User: The target is coatomer subunit zeta.

Target sequence: MDTLILEPSLYTVKAVLIMDNDGERLYAKYYDDTYPTVKEQKAFEKNIFNKTHRTDSEIALLEGLTVVYKSNIDLYFYVIGSSHENELMLMSVLNCLFDSLSQMLRKNVEKRALLENMEGLFLAVDEIVDGGVILESDPQQVVHRVALRGDDVPLTEQTVTQVLQSAKEQIKWSLLR

Starting minibinder: SEEELRKVKRVIKILKYRIRLFERMRKRTKDPRAIELLEDSIEYKKYKLKFYEEAEKYLEILQKIEENQ

A model of the two together, with the target as the first chain:
């Protein structure tokens, strides 16, 4: 039992990003307010892409941040944490995400394949990180839990509000008949 | 609809599980900043859970009305 077992714990993530070869966002999830506006997020994304897209490294240190990253075919994957965060844990998140997508897609992890299964991507990230908290680092568990959730993208809070109001109205009119 | 009710039920199940998970982590940690993060996240999830449980209630009532017509 010498291997570190990742438990749901206090290792935290600030963001998960996926970009194409042009540095354009395909996926972004920010878990805190380090970059509270889209403008600031895009500026940060441009900065990290410019510093990483021509390298064969897996870790970059920026002002106050640790950025672990990986390129594959036409994609760049990023997991961002504070400079004090355990970079091995950030890398385990990145590897878990990539390996989960590889298993779910059953073909090369590339832009076209991701765009065809964005629902699977959203669900996989949600199983690995929740509110910045790392929940899972075993890709087989992620794939299993995504399969159990089915093919549904969770309803947004705005959409659920609309569904709730519509349901209340339909019940009201049904009872008045 | 039946599809909307199924989706709402799934979110409720996930939220309940995530709340229990975060409560266990809260009990094990002694770091004051981690305690605050976990407590804030638990509170937010409980707020969302109440909202989704209300939606579930009304969708179930609507489904029963539709089945009787």
């Amino acid at each position: 039992m010498d291997t570190l077992i990742l438990e749901p714990s206090l290792y935290t993530v600030k963001a998960v990003l996926i970009m194409d070869n042009d540095g354009e966002r395909l996926y972004a999830k920010y878990y805190d307010d380090t970059y509270p506006t889209v403008k600031e997020q895009k500026a940060f994304e441009k900065n990290i892409f410019n510093k990483t897209h021509r390298t064969d490294s897996e870790i970059a240190l920026l002002e106050g941040l640790t950025v672990v990253y990986k390129s594959n075919i036409d994609l760049y994957f990023y997991v961002i944490g504070s400079s004090h965060e355990n970079e091995l844990m950030l890398m385990s998140v990145l590897n878990c995400l990539f390996d989960s997508l590889s298993q779910m897609l059953r073909k090369n992890v590339e832009k076209r394949a991701l765009l065809e299964n964005m629902e699977g991507l959203f669900l996989a990230v949600d199983e690995i990180v929740d509110g910045g908290v790392i929940l899972e680092s075993d890709p087989q568990q992620v794939v299993h839990r995504v399969a159990l959730r089915g093919d549904d993208v969770p309803l947004t809070e705005q959409t659920v509000t609309q569904v709730l109001q519509s349901a209340k109205e339909q019940i009201k009119w049904s009872l008045l008949r | 609809s039946e599809e909307e009710l199924r989706k709402v039920k799934r979110v409720i199940k996930i939220l309940k599980y995530r709340i229990r998970l975060f409560e266990r982590m809260r009990k094990r940690t002694k770091d004051p900043r981690a305690i605050e993060l976990l407590e804030d996240s638990i509170e937010y999830k409980k707020y969302k859970l109440k909202f989704y449980e209300e939606a579930e209630k009304y969708l179930e009532i609507l489904q029963k009305i539709e089945e009787n017509q």

Advisor: All structures and binding effects discussed here are computed, not measured.

User: What happens when the binder takes M25H, I61F and L62W?

Advisor: This variant is a poorer predicted binder. In the starting design, M25 on the first helix lies against the target's V133, while I61 and L62 on the second cover the target's I171, with L62 also reaching A167 and Q170. The new rings may fit these spots badly, but the variant has no reliable placement, and no replacement can be singled out.

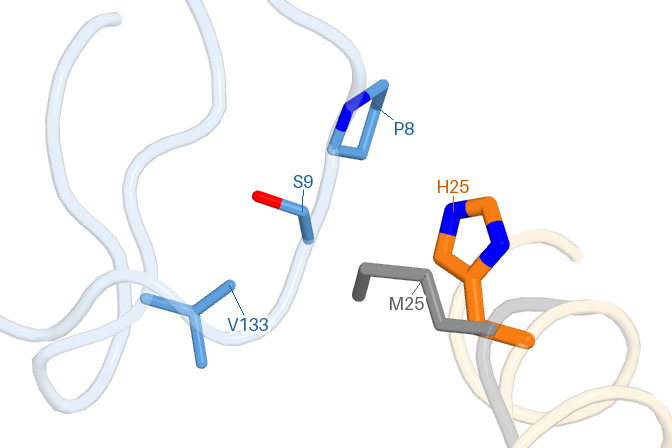
M25H near target P8, S9 and V133, with the old side chain gray, the new one orange and target residues blue. The close-ups each come from a single predicted structure, whose polar contacts are dashed; the text follows the consensus of the predictions, so the two can differ.

User: What about R18A alone?

Advisor: Predicted binding is weaker. The binder's R18, on the first helix, forms salt bridges with the target's D126, E127 and D130, hydrogen bonds to the D126 backbone and rests against L135. Alanine offers neither reach nor charge, and the pose becomes uncertain. Arginine's fit to this acidic cluster apparently outweighs its closeness to the target's positive R149.

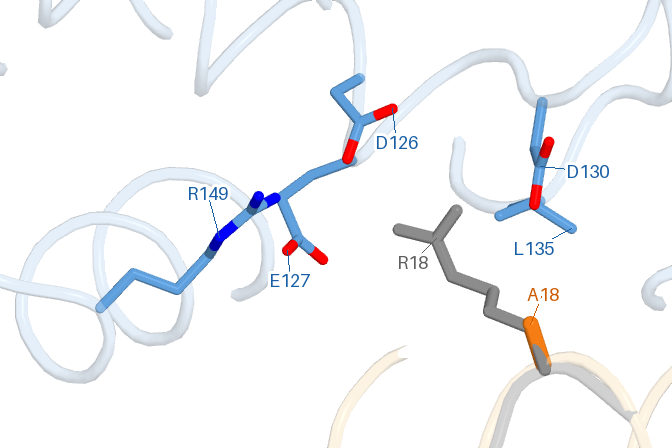
R18A with target D126, E127, D130, L135 and R149.

User: And A55V with Y58R, on the second helix?

Advisor: The pair is predicted to weaken binding. The binder's A55 only grazes the target's V160 and L164, while Y58 lies across the target's L164, K168 and I171. Valine may crowd the interface, or arginine may bring unwelcome charge near K168. Without a dependable pose, both remain guesses.

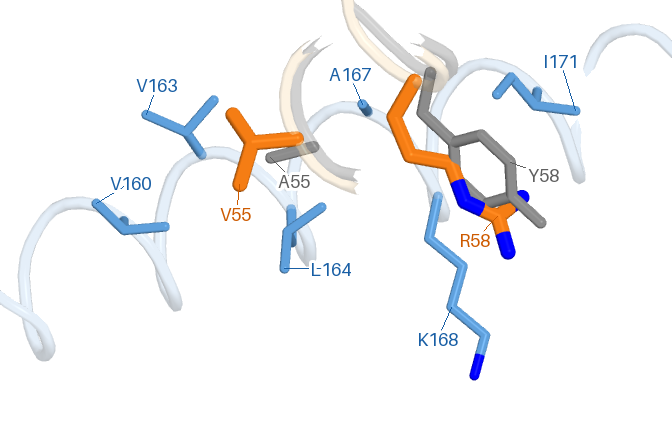
A55V and Y58R with target V160, L164, K168 and I171.

User: What does Y47R do?

Advisor: Predicted binding is essentially unchanged. Neither tyrosine nor arginine at this second-helix position keeps a lasting contact with the target, which probably explains the indifference. The starting design remains the current lead.

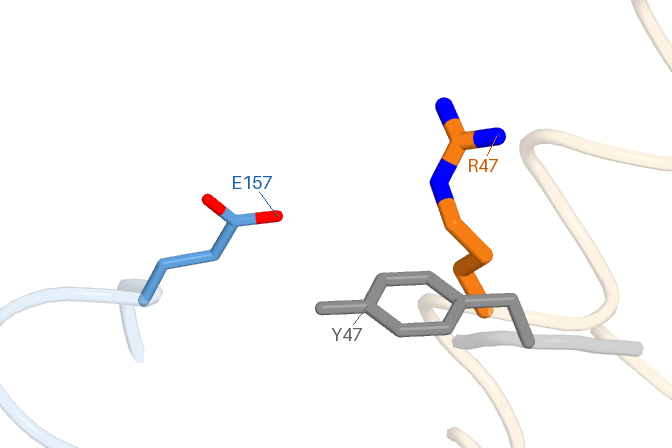
Y47R near target E157.

User: How does L62H fare?

Advisor: It makes a poorer predicted binder, with no clear docking position. The binder's L62 fits against the target's A167, Q170 and I171. A flat, more polar histidine probably suits this largely nonpolar surface less well than leucine does.

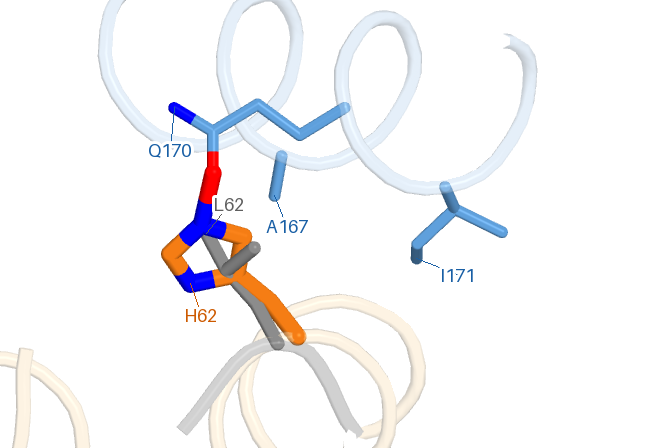
L62H with target A167, Q170 and I171.

User: What comes of F22L with E54M?

Advisor: Predicted binding is weaker, and the pose is unresolved. The binder's F22 sits against the target's D130 and V133, while E54 touches the target's L164 and forms a salt bridge with K168. Leucine gives up the aromatic face and methionine the charge, so either loss could matter.

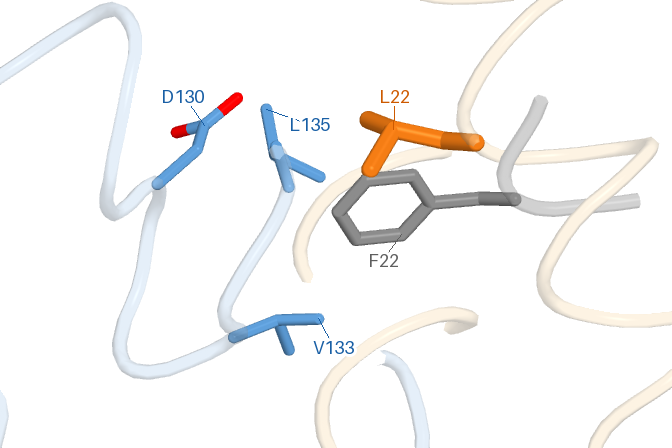
F22L with target D130, V133 and L135.

User: Suppose the replacements are E3N, M25Y and E54Q?

Advisor: Together they are predicted to weaken binding. The binder's E3 has no persistent contact to lose. However, tyrosine changes the shape presented to the target's V133, and neutral glutamine cannot keep the salt bridge to the target's K168. The model cannot place this variant reliably, and the cause stays open.

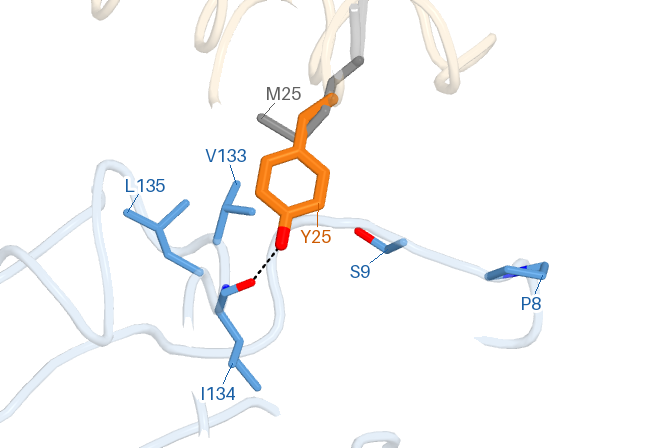
M25Y with target P8, S9, V133 and L135.

User: What about K7Q, I14D and R18Y, all on the first helix?

Advisor: The result is a poorer predicted binder, lacking a trustworthy pose. In the current lead, K7 leans on the target's L155 and I14 on the target's R149. Aspartate could in principle pair with R149, but tyrosine removes the binder's charge facing the acidic cluster. That echoes R18A, though the effects cannot be separated here.

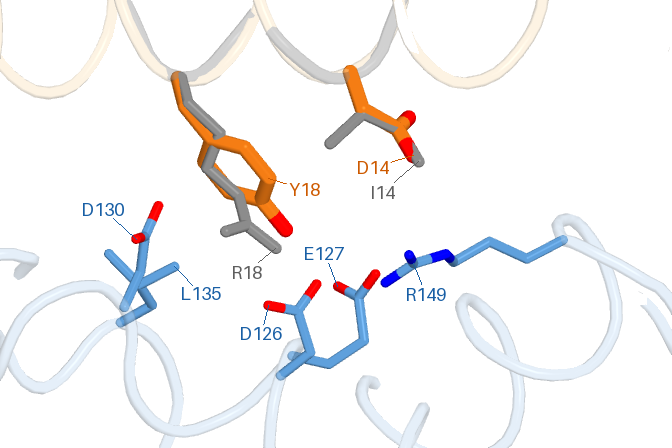
R18Y and I14D with target D126, E127, D130 and R149.

User: And R28K with Q63V?

Advisor: Predicted binding stays about level. The binder's R28 just brushes the target's E7, and lysine loses that touch. Neither residue at binder position 63 engages the target consistently. The binder's F51 gains contact with the target's E157, to no evident benefit, and the starting design is still the current lead.

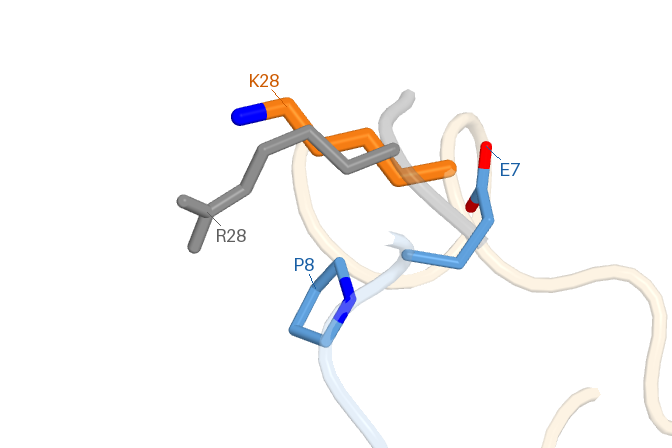
R28K near target E7 and P8.

User: What does A34G do on the second helix?

Advisor: Predicted binding is much stronger, and this variant becomes the current lead. The binder's A34 presses against the target's L10, whereas glycine hardly reaches it. The binder's I65 also loses contact with the target's S174. These contacts do not explain the gain. Removing the methyl group might let the binder settle differently, but that is conjecture.

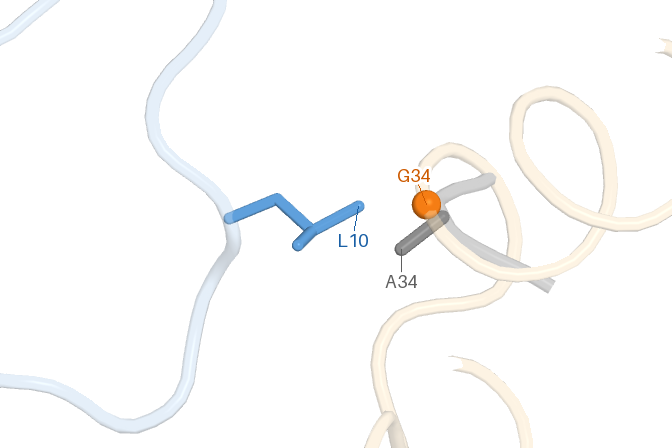
A34G beside target L10.

User: On that background, what about E4M and V11D?

Advisor: This is a better predicted binder, and both replacements carry forward. In the A34G design, neither first-helix position holds a stable contact. Now M4 nestles against the target's L155 and V163, and D11 hydrogen bonds to the L155 backbone. The binder's V8 also meets L155, although its E3 comes near the target's like-charged D152. Methionine plausibly suits the nonpolar side chains and aspartate the backbone NH, but their separate contributions are unknown.

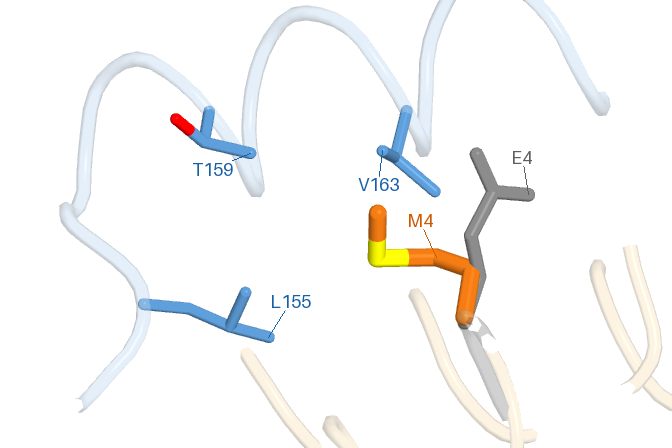
E4M with target L155, T159 and V163.

User: What happens with D11I, T29Y and L37Y?

Advisor: Predicted binding is far weaker than for the current lead, and no convincing pose emerges. Isoleucine cannot make D11's hydrogen bond to the target's L155. The binder's L37 rests on the target's V133, where tyrosine may be too bulky, while T29, in the binder's loop, has no regular partner. Any of these replacements could contribute.

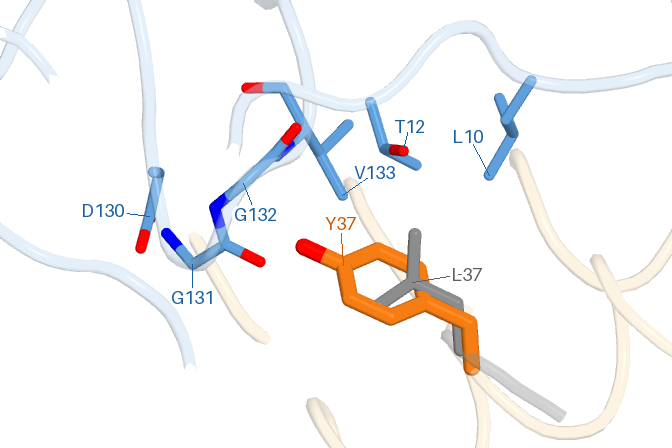
L37Y with target L10, T12, D130 and V133.

User: How about D11V, R18N and L62I?

Advisor: This variant is a much poorer predicted binder. Returning to valine forfeits the hydrogen bond to the target's L155, asparagine cannot form salt bridges with the acidic cluster, and isoleucine reshapes the surface facing the target's A167, Q170 and I171. The placement is doubtful, and the loss cannot be apportioned.

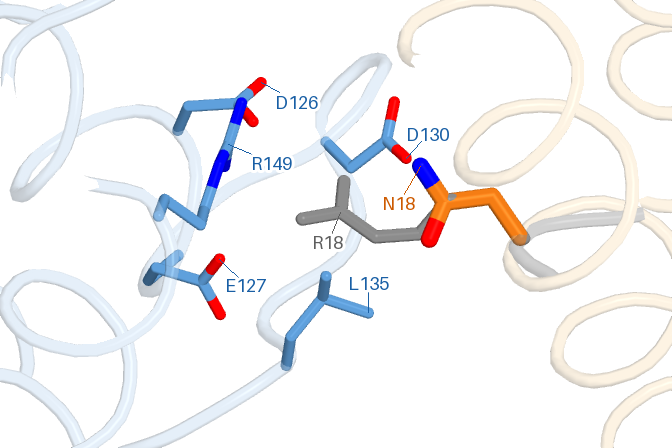
R18N with target D126, E127, D130 and R149.

User: And R18H, F22Y and I61V?

Advisor: These are predicted to weaken binding greatly, leaving the pose unsettled. Histidine is shorter than arginine and mostly neutral, so it probably cannot span the acidic cluster. Tyrosine adds a hydroxyl where the binder's F22 meets the target's D130, V133 and L135, and valine offers the target's I171 less surface. No one replacement is isolated.

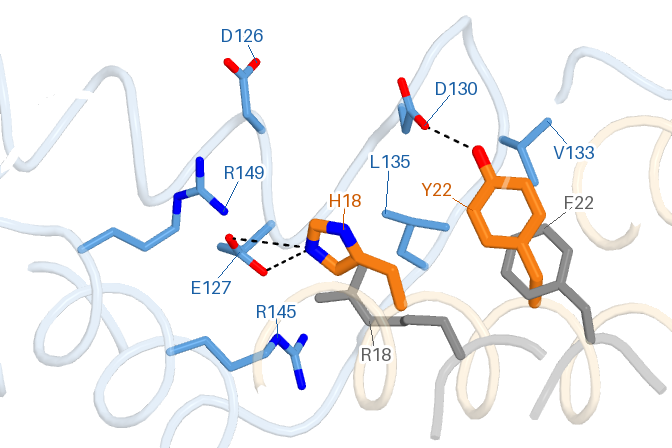
R18H and F22Y with target D126, E127, D130, V133 and L135.

User: What do K7R, F51L and Y52F do?

Advisor: They are predicted to strengthen binding, and all join the current lead. R7 keeps lysine's contact with the target's L155, adds D152 and hydrogen bonds to the V153 backbone, plausibly through its longer reach. The binder's L51 keeps the target's V160 but trades T161 and L164 for E157. F52 gives up tyrosine's hydrogen bond to the target's L155 backbone, instead lying against L155 as well as V160.

Elsewhere in the binder, D11 nestles against L155, Y47 now touches and hydrogen bonds to the target's E157, and R18 loses packing against D130 while retaining the salt bridge. The gain belongs to the set as a whole.

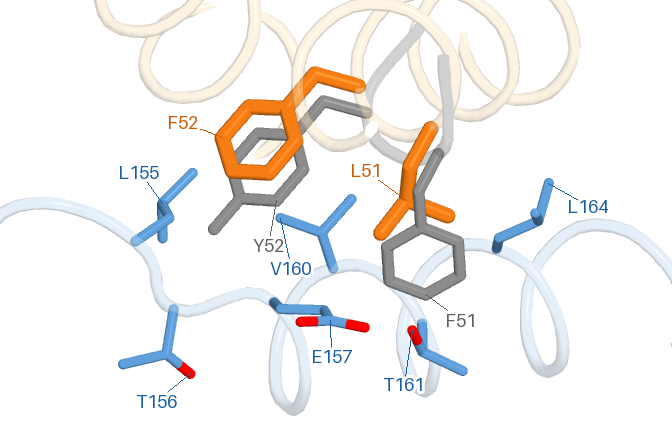
F51L and Y52F with target L155, E157, V160, T161 and L164.

User: Which design comes out best overall?

Advisor: That last variant, carrying E4M, K7R, V11D, A34G, F51L and Y52F. It is a far better predicted binder than the start, with a confidently modelled interface.

Final sequence: SEEMLRRVKRDIKILKYRIRLFERMRKRTKDPRGIELLEDSIEYKKYKLKLFEEAEKYLEILQKIEENQ

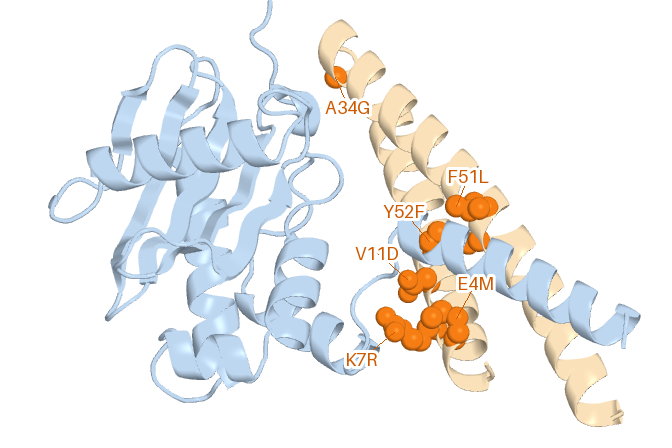
The final complex, with the target pale blue, the binder pale orange and side chains that differ from the start as orange spheres.

User: So what does this target want from a binder?

Advisor: The predictions favor arginine at binder position 18, facing the target's D126, E127 and D130, supported by the binder's K45 pairing with D130. Nearby, the binder's F22 and M25 cover the target's V133.

At the target's loop around D152 and L155, the favored design uses arginines at binder positions 6, 7 and 10, a hydrogen bond acceptor at 11 and nonpolar side chains at 4, 8 and 52. Along the target's helix from V160 to I171, it presents the binder's L51, Y58, L59, I61, L62 and I65, with E54 pairing with the target's K168. Much of this rests on modelled contacts and grouped replacements.

The clearest single preferences are glycine over alanine at binder position 34, for uncertain reasons, arginine over alanine at 18 and leucine over histidine at 62. The predictions argue against stripping the charge from position 18 or placing a polar ring at 62.